Substitutions in a minibinder against RNA 2',3'-cyclic phosphodiesterase

The binder covered a stretch of β-strands and flanking loops on the RNA 2',3'-cyclic phosphodiesterase of Aminivibrio. This surface mixed histidines, threonines and aromatic rings with many arginines and a few glutamates and prolines.

Target sequence: MSGAVVRSFVCIPLPEAVKRTVEKQTAVTCREYPGLKWVGKELYHITLKFCGEHPVSVLEKFRKKAEYFISVNRPGTIRLRLGVPGAFPGLDRARTFFVGVEGETGKLEQLASLVESAASAAGMEKESRPFHPHVTLARTRRPERLELPSFTMDKPVEWDAKTILWLKSELRPWGAEYSTLQEWPLL

Starting binder, 91 residues: MSGYFPPDSTPAERKKFLELVLKGSKQAVEMLKEFKKAGGKPESDDDFLFDYLADYFHDMPYIEYFAEFRSNPDTFDDFVKKAEEFLKEYQ

Modelled complex:
Amino acid sequence: MSGAVVRSFVCIPLPEAVKRTVEKQTAVTCREYPGLKWVGKELYHITLKFCGEHPVSVLEKFRKKAEYFISVNRPGTIRLRLGVPGAFPGLDRARTFFVGVEGETGKLEQLASLVESAASAAGMEKESRPFHPHVTLARTRRPERLELPSFTMDKPVEWDAKTILWLKSELRPWGAEYSTLQEWPLL
Amino acid sequence: MSGYFPPDSTPAERKKFLELVLKGSKQAVEMLKEFKKAGGKPESDDDFLFDYLADYFHDMPYIEYFAEFRSNPDTFDDFVKKAEEFLKEYQ
Repeated sequence: MSGAVVRSFVCIPLPEAVKRTVEKQTAVTCREYPGLKWVGKELYHITLKFCGEHPVSVLEKFRKKAEYFISVNRPGTIRLRLGVPGAFPGLDRARTFFVGVEGETGKLEQLASLVESAASAAGMEKESRPFHPHVTLARTRRPERLELPSFTMDKPVEWDAKTILWLKSELRPWGAEYSTLQEWPLL
Repeated sequence: MSGYFPPDSTPAERKKFLELVLKGSKQAVEMLKEFKKAGGKPESDDDFLFDYLADYFHDMPYIEYFAEFRSNPDTFDDFVKKAEEFLKEYQ
């Protein structure tokens, strides 16, 4: 009971069709770089806030604050589209291979800021990095040079984000497993 | 300690990261034991342990610290030893 902590994060989920498109577009790279730690498509998401590990009392404070802030500042649906592949911090010593997210990213940043405010009010650690919306596809085990493919999408891949999810993250021998702590509609 | 951490990192950030490394590494070792007890066979123990830590730091701001720190030690044991040594210097 007391002393138990829950690892969690807040994200925008991707529709299944978008997940399949991203997976298809990365297939050649996955075969060329089998030594990377590839994220399964079922785990794709756009992170708004990593909450960390906190006891249930902090989680319940966060739940109340987030519900309030979102209800007062309900943003509506957010139109998003897939951007281009990239790597953090860059291609020469890549650590994270990702695809960018474009569209109404100003709304997305405002939403991330609301979630951050709720997290701060609940006593969670402040995020210091600039907001760069993306979908992580793989991580290198050591920094390495990557050659990124062009995604071959003839038309923009777009969707409406309608919810955010607050997910519990459990680490298993086979990888991370997510379960929903809360869903908040954006309408 | 230059080359082990992001250039713009502060001493407080480095200390927090190192504490998380030690916490996550203990969890990784326990997870490897559970995996083997259940009949699992990792390709290498070190790959399993480092993959667990990558998951542990996934979505954390400290993932960049992990990637930078990981670049230097050759083995998981050396990685943990380096973290323990550096943590003493930030006390």

All structures and outcomes here were computed rather than measured, with each change judged from a prediction of the interface.

In the starting model, helix 2 of the binder lay along target residues K37, R139 and L171, the following loop reached H45, T47 and F50, and helix 3 ran past R95. Helix 1 met the target at E53 and around P173. Each variant was made from, and compared with, the current lead, meaning the best design up to that point.

1. H58F with P61V was predicted to be severely damaging. Binder H58, at the end of helix 2, had rested against target T136 and hydrogen bonded to R139, while binder P61 in the loop had lain against target R129. The variant could not be placed reliably, so its contacts were unknown. Phenylalanine lacks histidine's polar ring atoms and valine lacks proline's hold on the backbone, and either loss may have mattered.

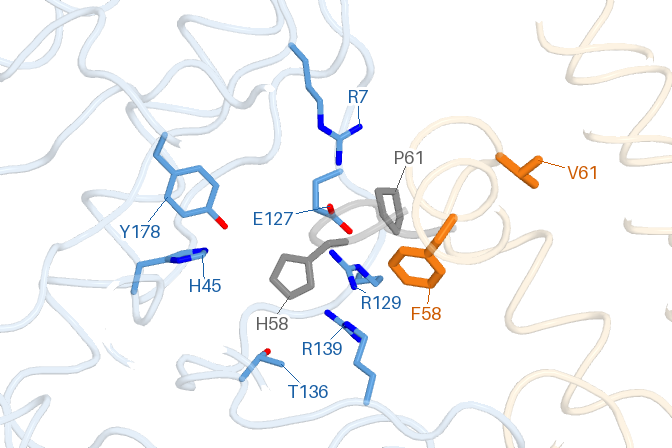
H58F and P61V laid onto the earlier pose near target R129, T136 and R139, with old side chains gray, new ones orange and target residues blue. In every panel, a dashed line is a polar contact in that particular model; a bond that most other predictions lack is treated as absent in the text.

2. Y65D and E68Y, both in helix 3, increased predicted affinity. Y65 had made no consistent contact, whereas D65 formed a salt bridge with target R129. Position 68 gave up a salt bridge to target R95 and set its new ring against target P89. An acid beside arginine and an aromatic ring beside proline are both favorable pairings, though their contributions could not be separated. Binder D55 also gained a salt bridge to target R139. Both substitutions were carried forward in the current lead.

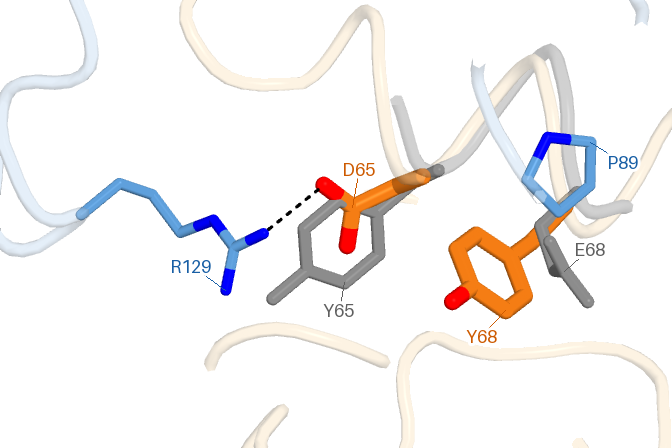
Y65D and E68Y with target R129 and P89, the old binder laid onto the new pose.

3. F57I with A67L was expected to hurt greatly. Binder position 57 only grazed target R7 with either side chain. Binder A67 had fitted against target F88 and R95, but the leucine found no lasting partner, and the binder shifted, losing a salt bridge from its E13 to target R129. Leucine may have been too large for the alanine's niche, or the F57 ring may have supported the binder's own fold.

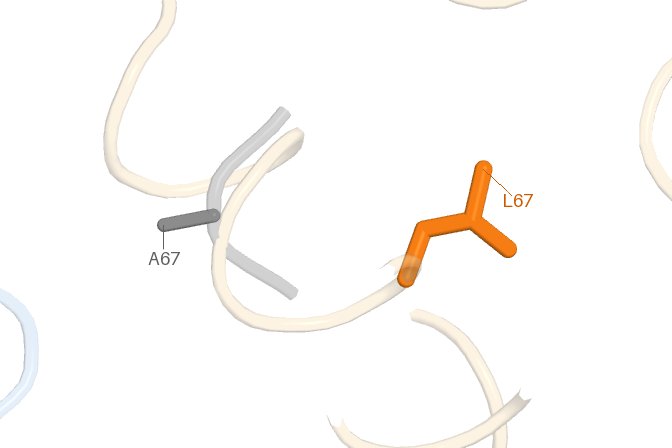
A67L, with the old binder laid onto the new pose and no target residue near enough to draw.

4. The predicted effect of D65F with A67L was negative. Binder F65 lost the salt bridge to target R129 and gained no steady contact in its place. This time L67 lay against target R95 and R139, no longer meeting F88, and binder D55 lost its salt bridge to R139. Removing a well-placed charge and crowding position 67 were both plausible costs.

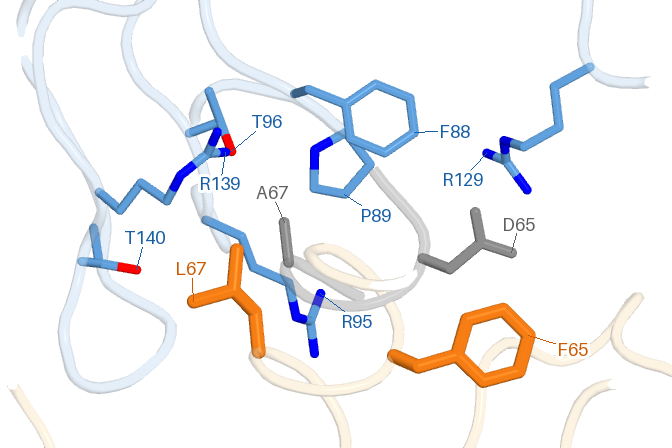
D65F and A67L among target F88, R95, R129 and R139.

5. With D59P and R70W, predicted affinity decreased sharply. In the current lead, binder D59 hydrogen bonded to target H45, T47 and Y178. Proline stayed in that pocket, against F9, T47 and F50, but made none of those bonds. Binder W70 touched target R95 and P143 but lost the arginine's hydrogen bond to the backbone of target R141. Nonpolar contact apparently did not repay the polar bonds lost across the two positions.

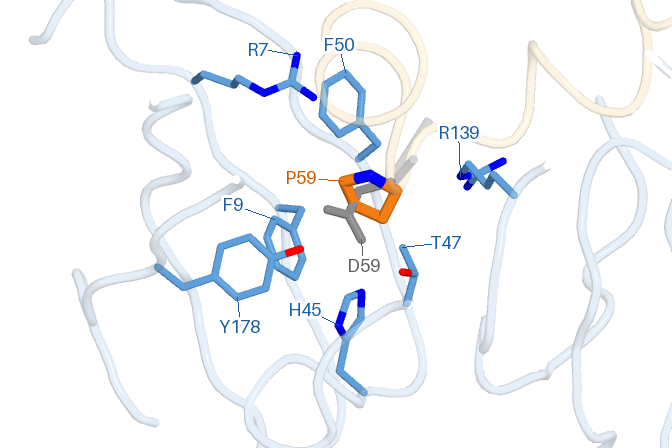
D59P surrounded by target F9, H45, T47, F50 and Y178.

6. F35W with D59N was predicted to be advantageous. Binder W35 in helix 1 lay against target P173, as the phenylalanine had. Binder N59 kept the aspartate's contact with target F9 and its hydrogen bonds to H45, T47 and Y178, suggesting that this pocket needed polar partners but no negative charge. The unchanged contacts did not explain the gain, although a broader ring might cover the proline better. This variant became the current lead.

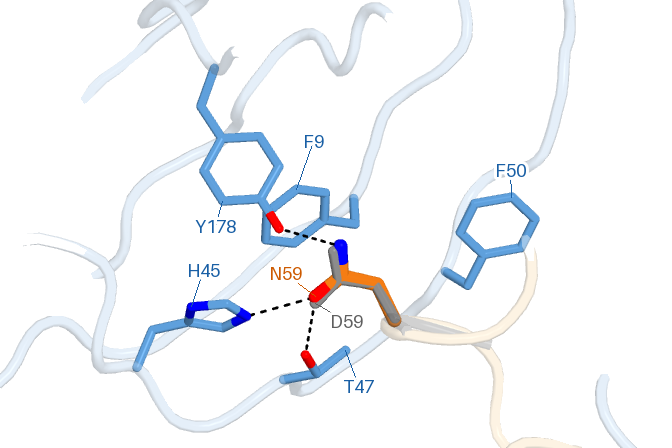
D59N with target F9, H45, T47 and Y178.

7. A67Y and N72D were predicted to be very harmful. Binder Y67 kept contact with target R95 but lost F88, as leucine had. Binder N72 had only brushed target R93, while D72 reached R142 and P143 and formed a salt bridge with the arginine. Salt bridges elsewhere, to target K37 and R141, disappeared. The result again suggested limited room at position 67, and it showed that an attractive new contact can accompany a poorer design.

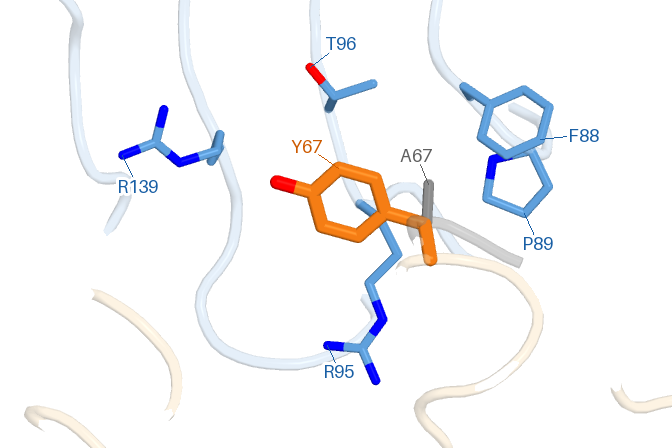
A67Y beside target F88, P89 and R95.

8. F48W with Y52W had a strongly negative predicted effect. These helix 2 residues had covered a nonpolar patch, F48 against target P173 and Y52 against target L171. No dependable arrangement of the complex emerged for the variant. Two tryptophans one helical turn apart may have crowded each other or the target, but there were no new contacts to confirm this.

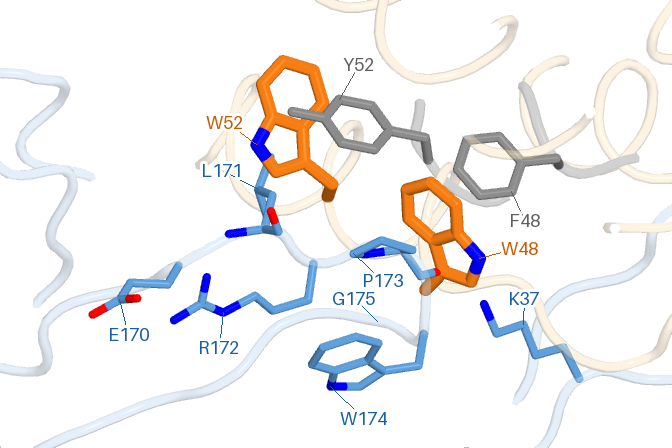
F48W and Y52W laid onto the earlier pose near target L171 and P173.

9. Y62F with S71A was expected to hurt badly. Binder Y62 had leaned on target R129, and binder S71 had touched target P89 and shared a backbone hydrogen bond with R93. The variant's position on the target was uncertain. Each substitution removed only a hydroxyl group, so one or both hydroxyls may have helped to shape the loop and helix 3, though the earlier contacts did not account for so large a drop.

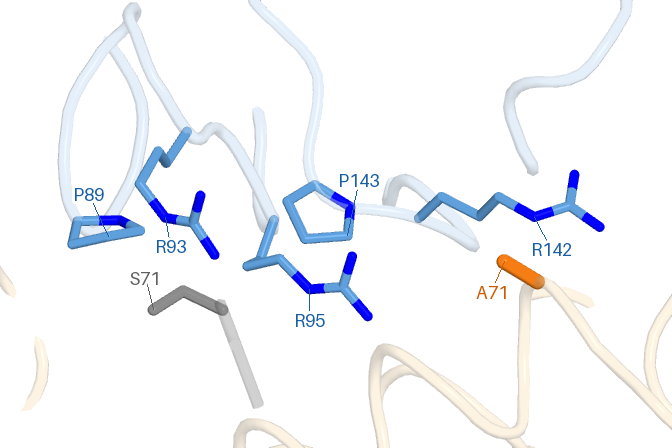
S71A laid onto the earlier pose near target P89, R93 and R95.

10. Pairing Y62F with I63L decreased predicted affinity steeply. Binder I63 had made only glancing contact with target T96, H134 and T136, and once more the variant could not be positioned with confidence. Y62F was common to this variant and the previous one, which cast suspicion on the loss of the tyrosine hydroxyl, although that substitution was never tested alone.

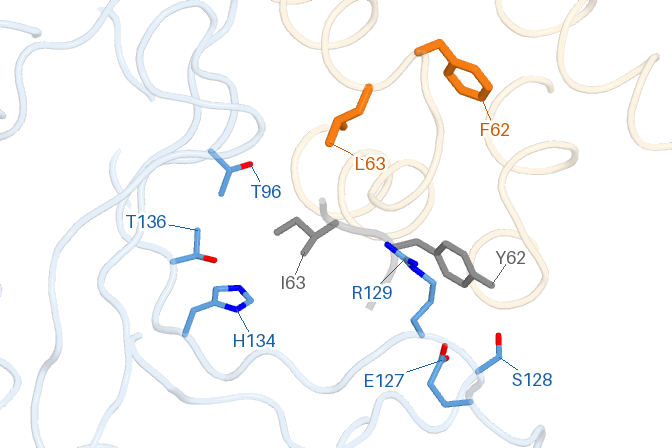
Y62F and I63L laid onto the earlier pose near target T96, R129, H134 and T136.

11. H58E with M60D was predicted to be tolerated, with about no net change. Binder E58 replaced the histidine's hydrogen bond to target R139 with a salt bridge, while losing contact with T136. Binder D60 stayed against target F50, as methionine had, but brought its negative charge close to target E127. A favorable charge pair may have offset an unfavorable one, or both changes may have mattered little. Neither was carried forward.

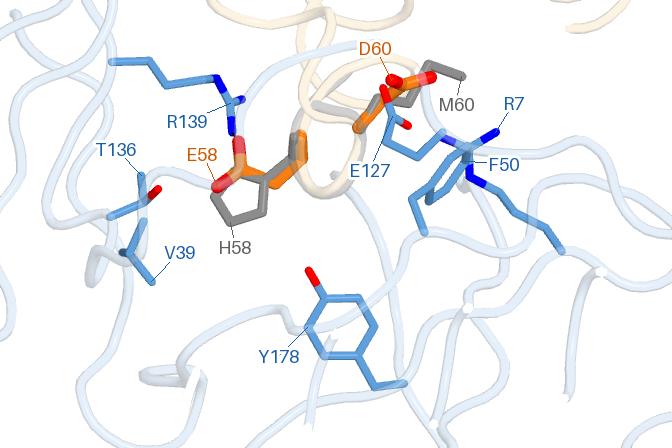
H58E and M60D with target F50, E127, T136 and R139.

12. H58Q with P61Y was predicted to be highly damaging. In the current lead, H58 met target T136 and R139, and P61 sat against target E127 and R129. The variant gave no trustworthy model of the complex. Both variants that replaced P61 had fared very poorly, consistent with a loop that relied on proline's rigidity, but both had also changed H58.

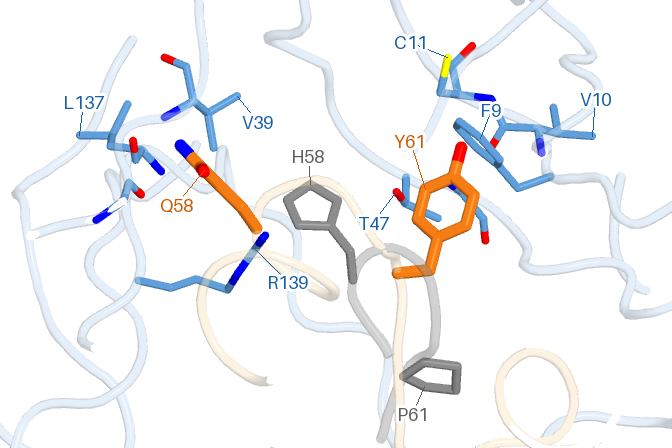
H58Q and P61Y laid onto the earlier pose, with target F9, V39, T47 and R139.

13. Y52F and A54Q brought a large decrease in predicted affinity. Binder F52 still lay against target L171. Binder Q54 kept the alanine's contact with target R139 and added a hydrogen bond to the backbone of T140. However, the binder moved and lost salt bridges to target R129 and R141. The longer side chain at 54 may have displaced helix 2, though a role for the missing Y52 hydroxyl could not be excluded.

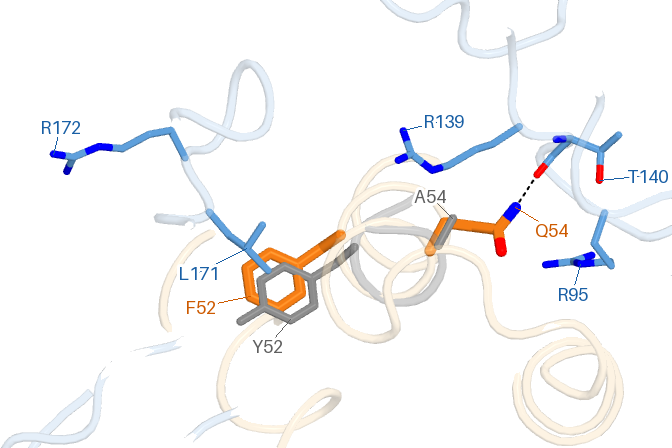
Y52F and A54Q with target R139, T140 and L171.

14. F57E with H58N was predicted to be very harmful. Binder F57 had scarcely reached target R7, whereas H58 had engaged target T136 and R139, and the variant had no reliable placement. A charge at 57 may have disturbed the binder's own packing. Asparagine may also have been a poorer partner for R139 than histidine or glutamate.

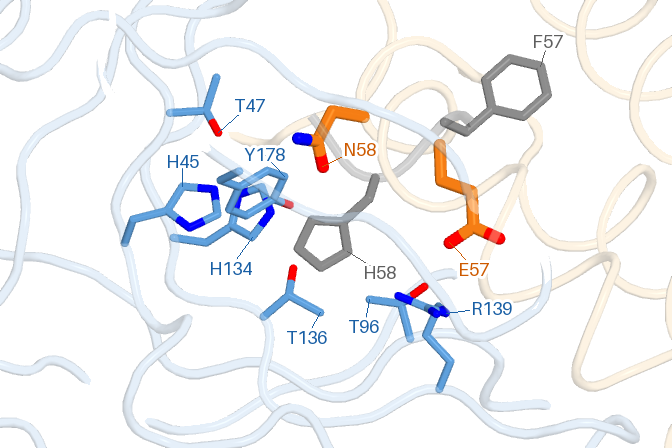
F57E and H58N laid onto the earlier pose near target H45, T136 and R139.

15. The predicted effect of F57H with Y68F was strongly negative. Binder H57 only skimmed target R7 and R139. The ring at binder position 68 left target P89 for R95 and P143, and salt bridges to target K37 and R141 were lost. Every replacement of F57 had accompanied a large drop despite its slight contact with the target. This hinted at a structural role, although each came with a second substitution.

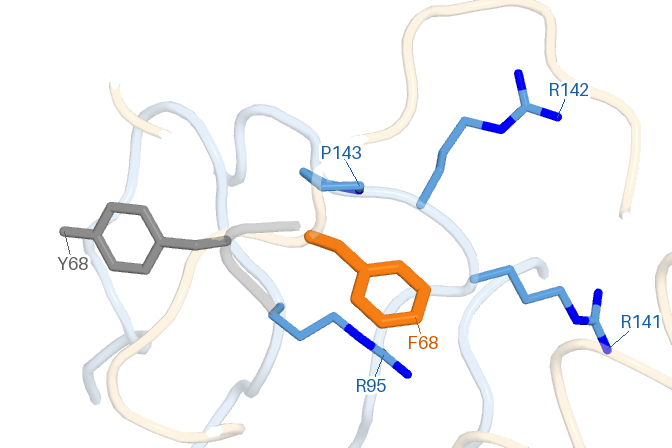
Y68F near target R95 and P143, the old binder laid onto the new pose.

16. E13D with I63L was expected to help. The shorter acid in helix 1 kept its salt bridge to target R129 and added a hydrogen bond to S128. Binder L63 settled against target F88, a suitable nonpolar partner, where isoleucine had only brushed polar residues. Either change could have produced the gain, and both entered the current lead. The result also made Y62F the likelier source of trouble in variant 10.

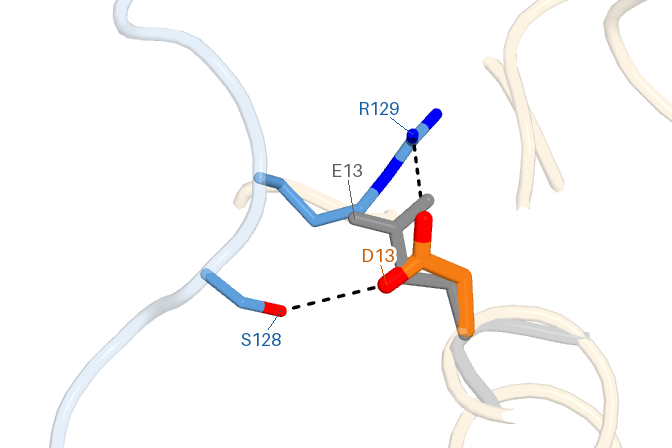
E13D with target S128 and R129.

17. Q27L with A54S was predicted to be severely damaging. Binder Q27 in helix 1 had been in marginal contact with target E53, and leucine made no consistent contact. Binder S54 lay against target R139 just as alanine had. Elsewhere, binder D51 gained contact with target K37 and binder D55 lost contact with target G175. These small differences did not explain the size of the effect.

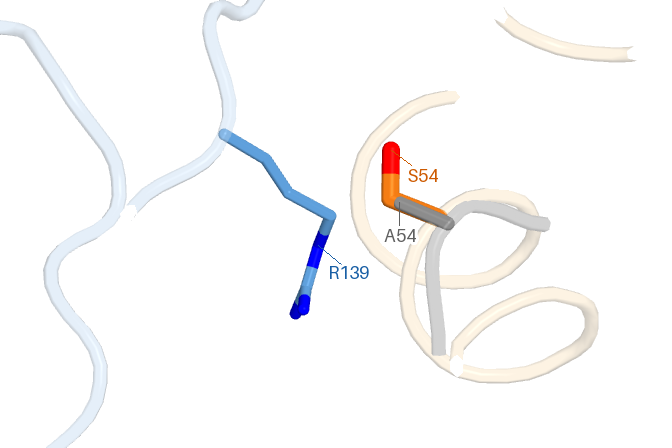
A54S beside target R139.

18. D51K and R70M decreased predicted affinity greatly. Binder D51 had formed a salt bridge with target R141, whereas the lysine lay against the similarly charged target K37. Binder R70, despite its own like charge near target R95, had made backbone hydrogen bonds with R95 and R141, and methionine kept only a faint contact with R141. The binder shifted, and its D13 lost the bonds to target S128 and R129. Charge reversal beside a basic patch and the loss of anchoring at 70 were both plausible causes.

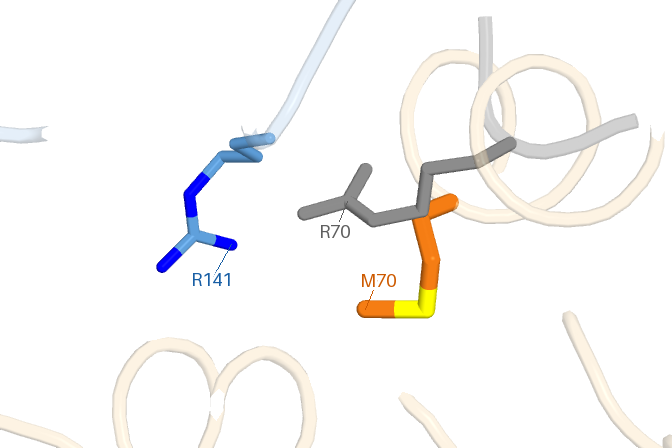
R70M near target R141, the old binder laid onto the new pose.

The best design overall was variant 16, which carried E13D, F35W, D59N, I63L, Y65D and E68Y. Its predicted affinity was far above that of the starting binder, and its interface was modelled with confidence.

Final sequence: MSGYFPPDSTPADRKKFLELVLKGSKQAVEMLKEWKKAGGKPESDDDFLFDYLADYFHNMPYLEDFAYFRSNPDTFDDFVKKAEEFLKEYQ

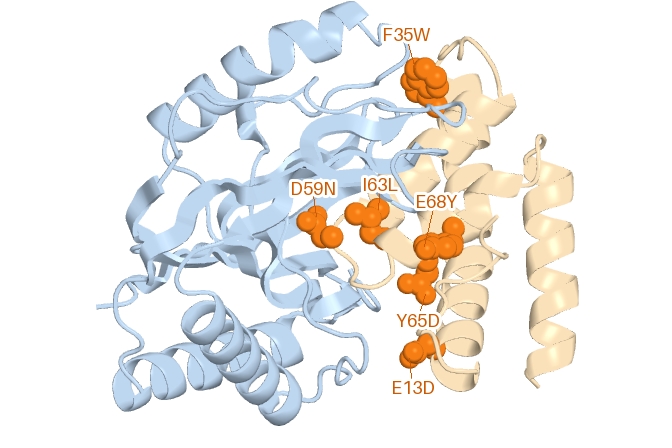
The whole final complex, with the target pale blue, the binder pale orange and side chains that differ from the start as orange spheres.

Because substitutions came in pairs, the preferences of single positions remained inferences. At the center, the predictions favored a small polar side chain at binder position 59, with asparagine bonding to target H45, T47 and Y178. Around it they favored acids facing the target's arginines: D13 and D65 at R129, D55 at R139, and D47 and D51 at R141. Position 58 appeared to need a good partner for target R139, either histidine or, alongside M60D, glutamate. Binder R70 supplied backbone hydrogen bonds with target R95 and R141.

The predictions also favored covering two nonpolar patches, with binder W35, F48 and Y52 on target P173 and L171, and binder L63, A67 and Y68 on target F88 and P89. They favored keeping alanine at binder positions 54 and 67, along with F57, P61 and Y62, which may have held the shape around the central loop. They went against variants that added bulk at 67, put tryptophan at both 48 and 52, removed the acid at 51 or 65, or made positions 59 and 70 nonpolar.